Interviewer: The target is the transcription elongation factor 1 homolog from Protostomia: MGRRRSKRKPPPKRKNIEPLETQFNCPFCNHERSCEVKMDRQRNTGRITCRVCLEDFQTAINYLSEAIDVYSDWIDACESANQ

The starting nanobody, numbered sequentially along its chain, is: QVQLQESGGGLVQSGGSLRLSCAASRNISDFSFMGWYRQAPGNQRELVASIYRAGITDYVDSVKGRFTISRDIAENTVYLQMNSLNPEDTAVYYCKGRMRRGSSIYDYWGKGTQVTVSS

The predicted pose of the binder on its target:
Amino acid sequence: MGRRRSKRKPPPKRKNIEPLETQFNCPFCNHERSCEVKMDRQRNTGRITCRVCLEDFQTAINYLSEAIDVYSDWIDACESANQ
Amino acid sequence: QVQLQESGGGLVQSGGSLRLSCAASRNISDFSFMGWYRQAPGNQRELVASIYRAGITDYVDSVKGRFTISRDIAENTVYLQMNSLNPEDTAVYYCKGRMRRGSSIYDYWGKGTQVTVSS
């Protein structure tokens, strides 16, 4: 088995970053791009908070989750609660 | 029970000023935002000004520079200072508060206070 040992020097990093949307319209106060998502992948939680009205929501995430998924969960919860 | 009660309306001459008050029966920091709306006869109720929990304020263009929304959290009261009034400002003015409980939205309205601006 010809596996290589870990390198002693870190390789140069290259970002290939084209992030998905991370600021969203608030479902409670309707301010544009007022909500921001923070992903805690160590705790598998996503939190979204509106900077204007300070409403927030927290949901479970997995390794495939993105910020828009947390926002979608919040919107779904709001729609279900209001039916 | 959440209750909102407006006061401060009345008759005023064009160019005059009035200050409206909206007293809440609970801590106004519990609302996502509070605001003033107005309705003239035959028209739909329209937003005039809002104040959000973080203290940010918004105004409809027709009142910018003339009206100021503010609040006193200790007194559970939101105010609308209306300066340079003109007859087009004549309407019933309503206080609104939006509260969140979980993911549910609850809107509360006062009964309104009449503002009449004579020419």
């Amino acid at each position: 088995m010809g596996r290589r040992r870990s390198k002693r020097k870190p390789p140069p990093k290259r970002k290939n970053i084209e992030p998905l949307e991370t600021q969203f319209n608030c479902p409670f106060c309707n301010h544009e791009r007022s909500c921001e998502v923070k992903m805690d992948r160590q705790r598998n939680t996503g939190r979204i908070t509106c900077r204007v009205c300070l409403e927030d929501f927290q949901t479970a995430i997995n390794y495939l989750s993105e910020a828009i998924d947390v926002y979608s969960d919040w919107i779904d919860a709001c729609e279900s609660a209001n039916q | 029970q959440v209750q909102l009660q407006e006061s401060g309306g009345g008759l005023v001459q064009s160019g005059g000023s009035l200050r409206l008050s909206c007293a809440a029966s609970r801590n106004i920091s519990d609302f996502s935002f509070m605001g003033w709306y107005r309705q003239a006869p035959g028209n739909q109720r329209e937003l005039v000004a809002s104040i959000y929990r973080a203290g940010i304020t918004d105004y409809v263009d027709s009142v910018k520079g003339r009206f100021t929304i503010s609040r006193d959290i200790a007194e559970n009261t939101v105010y609308l200072q209306m300066n340079s009034l003109n007859p087009e400002d004549t309407a019933v003015y309503y206080c609104k508060g939006r509260m969140r409980r979980g993911s549910s939205i609850y809107d509360y309205w006062g009964k309104g206070t009449q503002v009449t601006v004579s020419s």

Designer: All structures and binding outcomes here are computed, not measured.

Interviewer: The first mutant changes the binder's alanine 54 to serine, in CDR2. The starting design can't be placed reliably on the target, so the alanine has no known contacts. How well does this mutant bind?

Designer: Probably better than before, making it the best design so far. Ser54 lies against the target's Val52 and Leu54 and forms two hydrogen bonds with the Val52 backbone, one through its own backbone. The small hydroxyl plausibly helps anchor the loop.

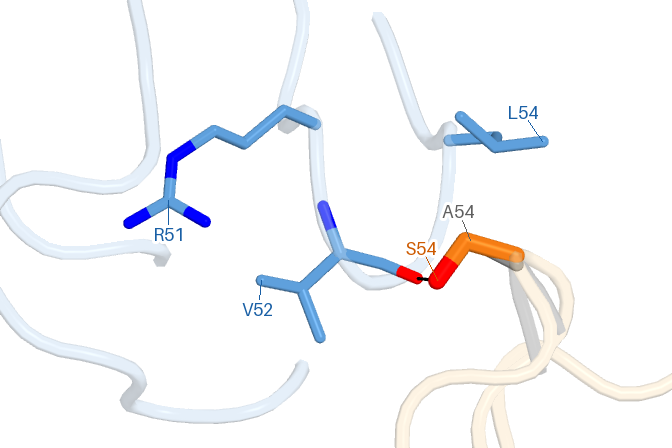
Alanine 54 to serine near target Arg51, Val52 and Leu54, with the old side chain gray, the new one orange and target residues blue. The close-ups each come from a single predicted structure, whose polar contacts are dashed; a bond that most other predictions lack is treated as absent in the text.

Interviewer: Keeping Ser54, take arginine 100 to isoleucine in CDR3. The arginine touches target Phe28 and Glu55, forms salt bridges with Glu55 and Asp56, and hydrogen-bonds to the Asp56 backbone. Would this impair recognition?

Designer: Yes, predicted recognition falls sharply, so Arg100 stays. No dependable binding arrangement emerges. A shorter, branched side chain may fit poorly in this version of the loop, though that doesn't establish a need for charge.

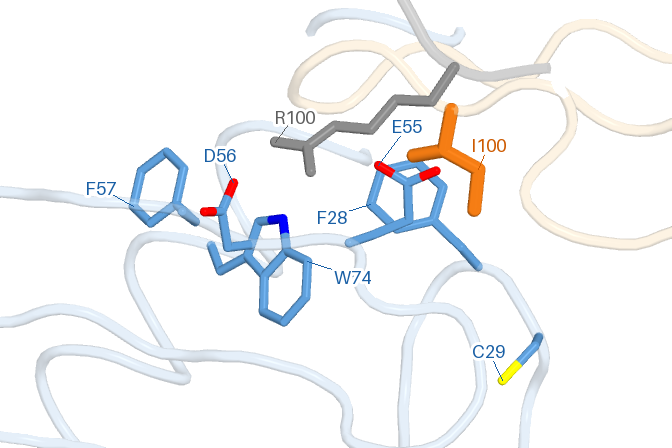
Arginine 100 to isoleucine, overlaid on the earlier pose, with target Phe28, Glu55, Asp56 and Trp74.

Interviewer: Gly102, also in CDR3, only grazes the target's Phe28. Is glycine 102 to tyrosine tolerated without loss of affinity?

Designer: No, predicted affinity drops, and the glycine remains. The binder's placement becomes uncertain, which such a slight original contact doesn't explain.

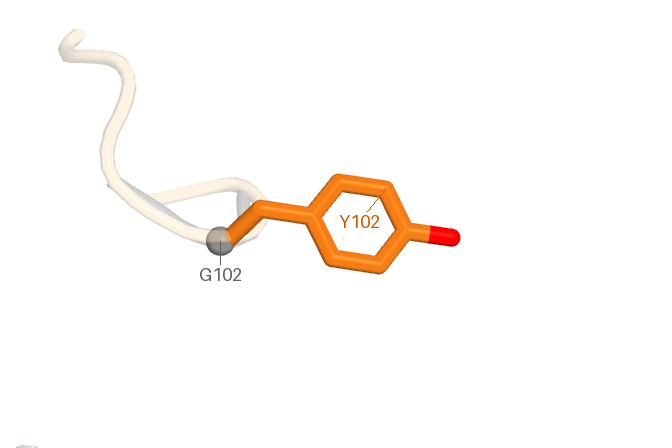
Glycine 102 to tyrosine, with no target residue close enough to draw.

Interviewer: In CDR2, Tyr52 rests against target Cys29, His31, Val52 and Cys53. How does binding shift, if at all, with tyrosine 52 to glutamate?

Designer: It shifts far downward in the prediction, leaving no trustworthy pose. The broad ring probably covers this largely nonpolar patch in a way that a smaller, charged side chain cannot.

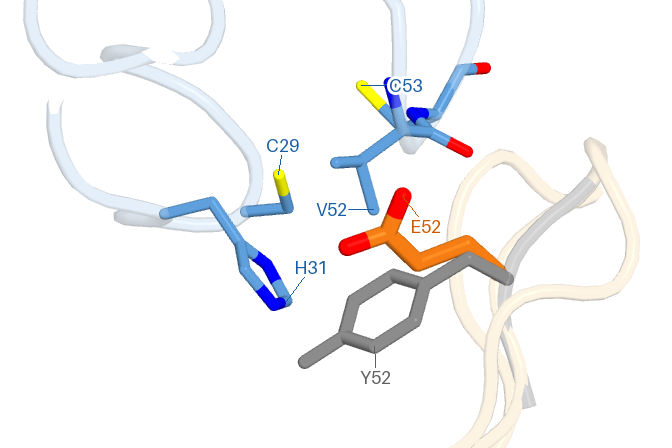
Tyrosine 52 to glutamate, overlaid on the earlier pose, with target Cys29, His31, Val52 and Cys53.

Interviewer: Ser54 hydrogen-bonds to the target's Val52 backbone and touches Leu54. After serine 54 to phenylalanine, how well does the binder bind?

Designer: Probably far less well than the best design so far. It no longer settles convincingly on the target. Phenylalanine lacks the hydroxyl, and its ring is likely too large for a spot so near the target's backbone.

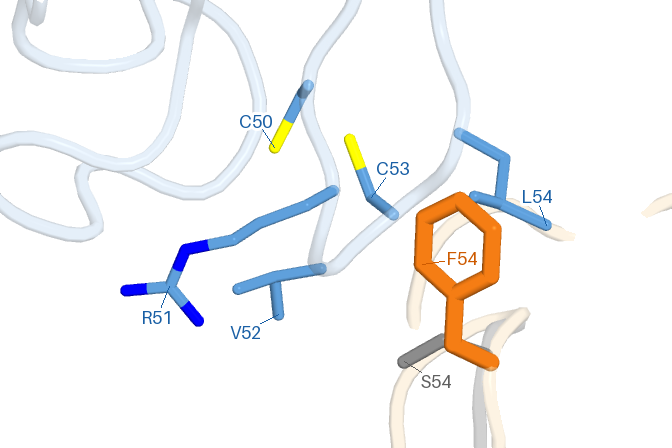
Serine 54 to phenylalanine, overlaid on the earlier pose, with target Cys50 through Leu54.

Interviewer: Next is tyrosine 52 to arginine, again replacing the ring against target Cys29, His31, Val52 and Cys53. Suppose I say this impairs recognition. True?

Designer: True, and severely, according to the prediction. The complex is left poorly defined. With both charges faring badly, I infer that this patch prefers a neutral, flat surface.

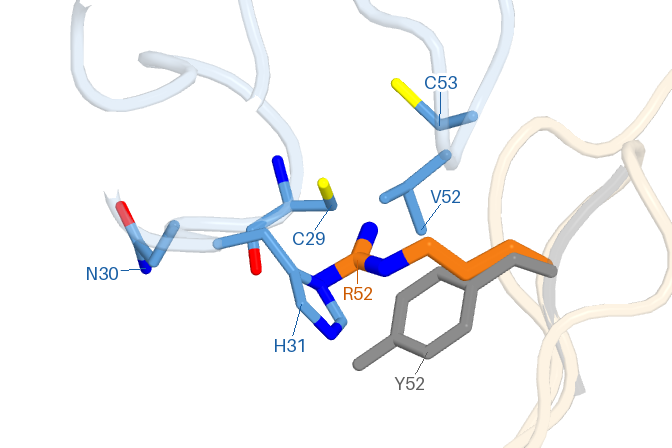
Tyrosine 52 to arginine, overlaid on the earlier pose, with target Cys29, His31, Val52 and Cys53.

Interviewer: The binder's Phe33, in CDR1, leans on target Cys29. Is phenylalanine 33 to lysine tolerated?

Designer: No, much of the predicted affinity is lost, along with any reliable placement. Phe33 and Tyr52 both meet Cys29, so lysine probably puts a charge into a shared hydrophobic contact. The ring stays.

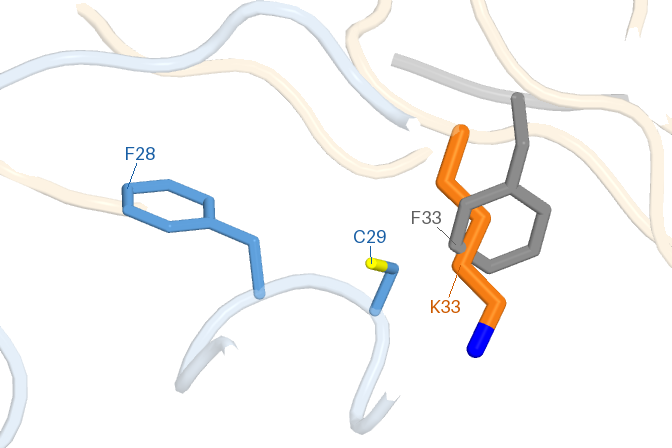
Phenylalanine 33 to lysine, with target Phe28 and Cys29.

Interviewer: What happens to binding with arginine 100 to tyrosine? That replaces the side chain touching target Phe28 and pairing with Glu55 and Asp56.

Designer: Computed binding moves steeply downward, and the pose is unresolved. A rigid ring may be unable to follow the path that the flexible arginine takes beside Phe28 and Glu55.

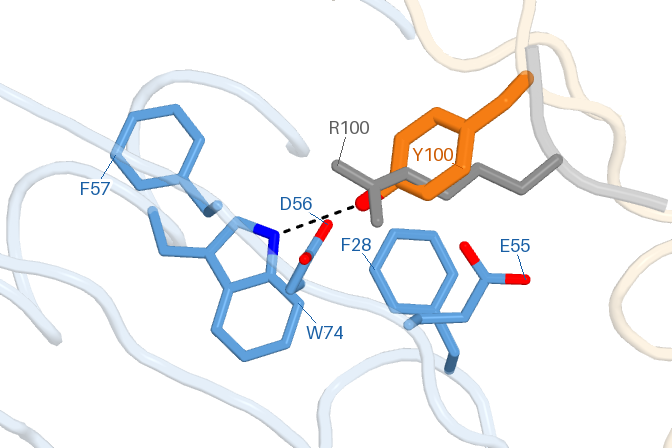
Arginine 100 to tyrosine, with target Phe28, Glu55, Asp56 and Trp74.

Interviewer: Now serine 54 to tyrosine, where the serine nestles against target Val52 and Leu54 and bonds to the Val52 backbone. How well does that bind?

Designer: Probably much less well, with no credible docked arrangement. Tyrosine has a hydroxyl, but at the far end of a bulky ring. Together with phenylalanine, it suggests there is room only for something small, and Ser54 is kept.

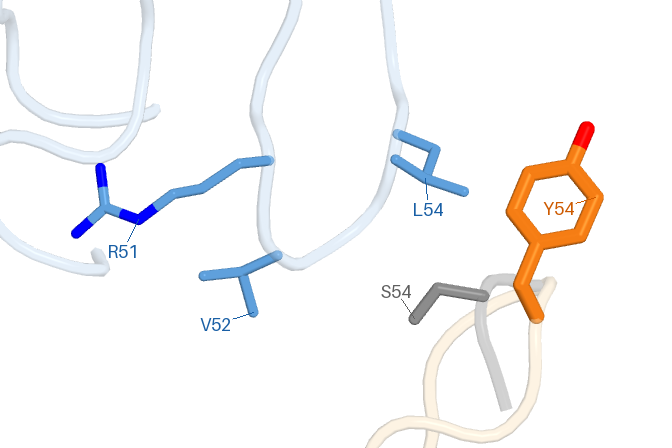
Serine 54 to tyrosine, with target Arg51, Val52 and Leu54.

Interviewer: Consider arginine 100 to methionine, at the position that touches target Phe28 and forms salt bridges with Glu55 and Asp56. Would recognition suffer?

Designer: No, predicted recognition stays about steady, and the best design so far keeps its arginine. Met100 still contacts Phe28 and Glu55, without the salt bridges or the hydrogen bond. That suggests a long, flexible chain supplies much of what matters here, and the charge is dispensable.

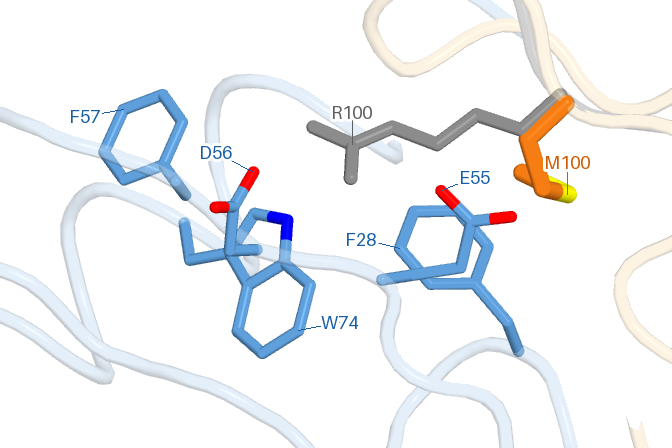
Arginine 100 to methionine, with target Phe28, Glu55, Asp56 and Trp74.

Interviewer: The binder's Asp58, in CDR2, hydrogen-bonds to target His31. Can it take aspartate 58 to asparagine without losing affinity?

Designer: No, the predicted loss is large, and the binder's position becomes doubtful. Asparagine is nearly the same size, but it is neutral and replaces an accepting oxygen with a donor group. His31 may need the carboxylate as its partner.

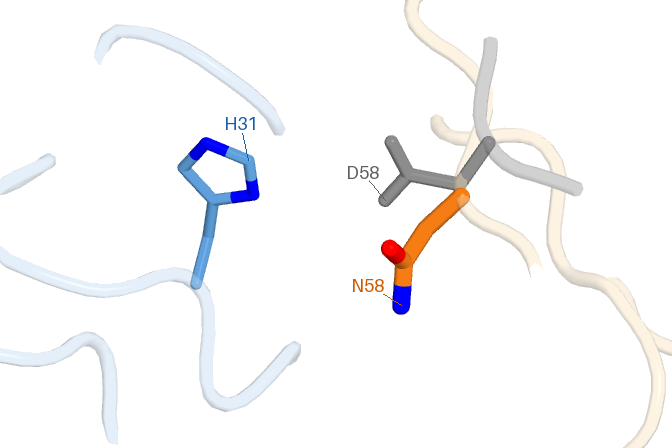
Aspartate 58 to asparagine, with target His31.

Interviewer: In CDR3, Ile105 touches target Phe28, and its backbone hydrogen-bonds to Asn82. Which way, if any, does isoleucine 105 to methionine move binding?

Designer: Upward, in the prediction, and this mutant becomes the best design so far. Met105 keeps the Phe28 contact, though the bond to Asn82 is absent. A flexible, sulfur-containing chain might suit the aromatic ring better, but the contacts alone don't account for the gain.

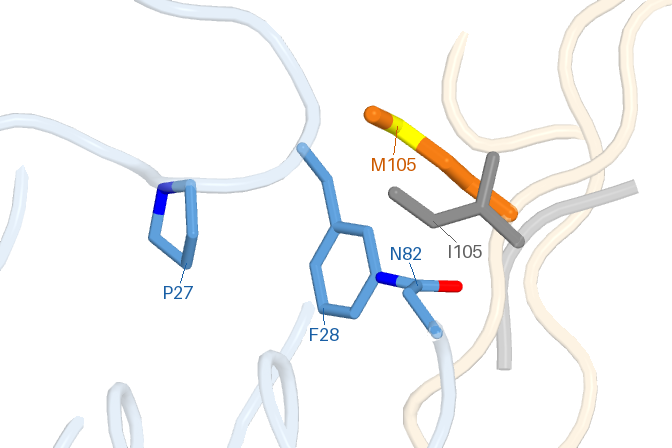
Isoleucine 105 to methionine, with target Pro27, Phe28 and Asn82.

Interviewer: With Ser54 and Met105 in place, the next substitution is arginine 98 to asparagine. This CDR3 arginine hydrogen-bonds to the backbone of target Phe28. How well does the mutant bind?

Designer: Probably far less well, and it can't be positioned with any certainty. Asparagine can donate a hydrogen bond too, but is likely too short to reach that backbone. Arg98 stays.

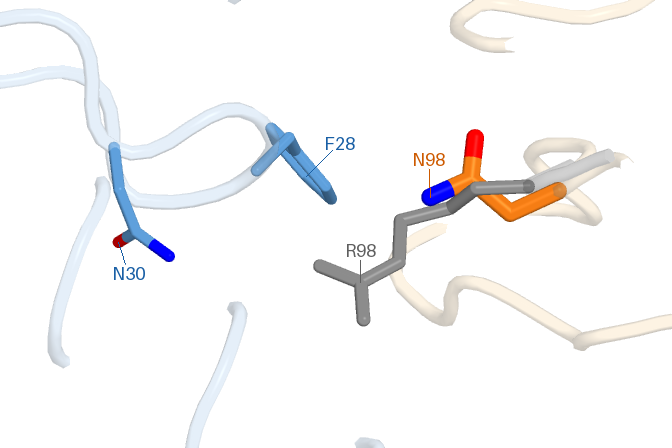
Arginine 98 to asparagine, with target Phe28 and Asn30.

Interviewer: This mutant combines arginine 100 to isoleucine with serine 104 to arginine. At this point Arg100 touches target Phe28, forms a salt bridge with Glu55 and bonds to the Asp56 backbone. Ser104 hydrogen-bonds to the backbone of Ala81, in a target helix. Would the pair impair recognition?

Designer: No, predicted recognition improves greatly, and both substitutions enter the best design so far. Ile100 contacts Phe28 and Glu55 without the polar bonds. Arg104 keeps the hydrogen bond to Ala81 and also lies against that residue, while Met105 gains contact with Asn82.

Interviewer: How does that square with the earlier isoleucine result?

Designer: That mutant had Ser104 and Ile105, so the effect seems to depend on the rest of the loop. Closer contact with the helix may seat CDR3 in a way that accommodates isoleucine. Arg104 never appears as a lone substitution, so neither change can take the credit by itself.

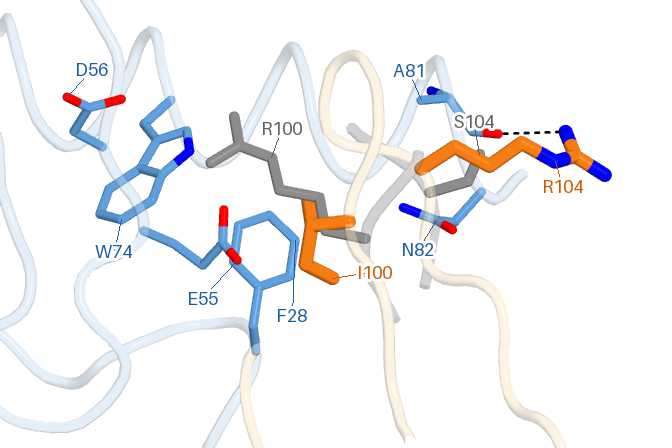
Arginine 100 to isoleucine and serine 104 to arginine, with target Phe28, Glu55, Asp56, Trp74, Ala81 and Asn82.

Interviewer: Arg104 now rests on target Ala81 and bonds to its backbone. Is arginine 104 to lysine tolerated?

Designer: Yes, with predicted affinity essentially unchanged, so the arginine is retained. Lys104 makes both of the same contacts. Either long, positively charged side chain appears to serve.

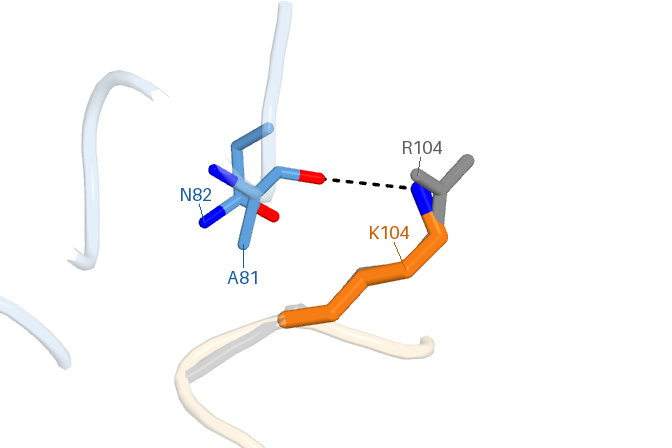
Arginine 104 to lysine, with target Ala81 and Asn82.

Interviewer: In the best design so far, Gly102 just brushes target Ala81. Does binding shift with glycine 102 to arginine?

Designer: Not appreciably, by the prediction, and the glycine stays. Arg102 likewise makes only glancing contact with Ala81, so it probably points mostly into solvent. Glycine is evidently not required in this version of the loop.

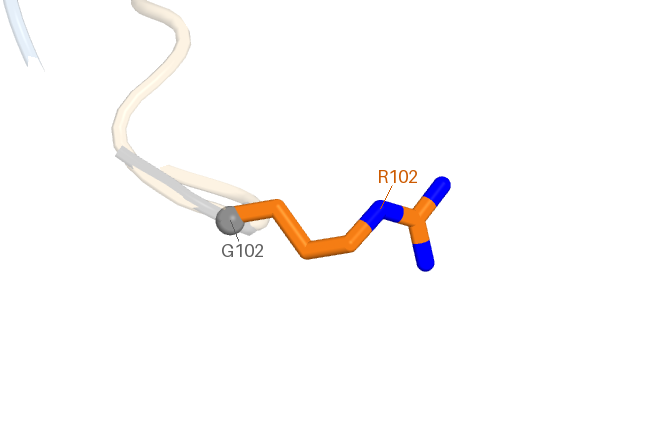
Glycine 102 to arginine, with no target residue near enough to draw.

Interviewer: Which design comes out best overall?

Designer: The one carrying Ser54, Ile100, Arg104 and Met105. It is predicted to bind far better than the starting nanobody, with moderate confidence in the modelled interface. Its sequence is: QVQLQESGGGLVQSGGSLRLSCAASRNISDFSFMGWYRQAPGNQRELVASIYRSGITDYVDSVKGRFTISRDIAENTVYLQMNSLNPEDTAVYYCKGRMIRGSRMYDYWGKGTQVTVSS

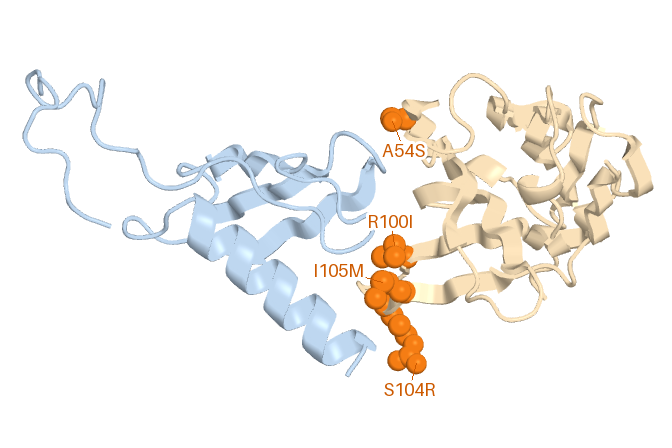
The whole final complex, with the target pale blue, the binder pale orange and side chains that differ from the start as orange spheres.

Interviewer: What does this target want from a binder?

Designer: The predictions favor aromatic rings at binder positions 33 and 52, against target Cys29 and the neighboring His31, Val52 and Cys53. They favor a small hydrogen-bonding serine at 54 beside the Val52 backbone, an aspartate at 58 for His31, and a long donor, arginine, at 98 for the Phe28 backbone. The binder's Ser32 and Arg53 supply polar partners for Glu55, and Ile56 touches Val52, though those positions are untested.

In CDR3, they favor nonpolar contact with target Phe28, from methionine at 105 and a nonaromatic chain at 100. Ser103 meets the helix at Ala77 and Cys78, and arginine or lysine at 104 lies along Ala81. Isoleucine at 100 is favored only in the loop that also carries Arg104 and Met105.

The changes they disfavor are charges at 33 or 52, aromatic rings at 54, tyrosine at 100 or 102, and asparagine in place of Asp58 or Arg98.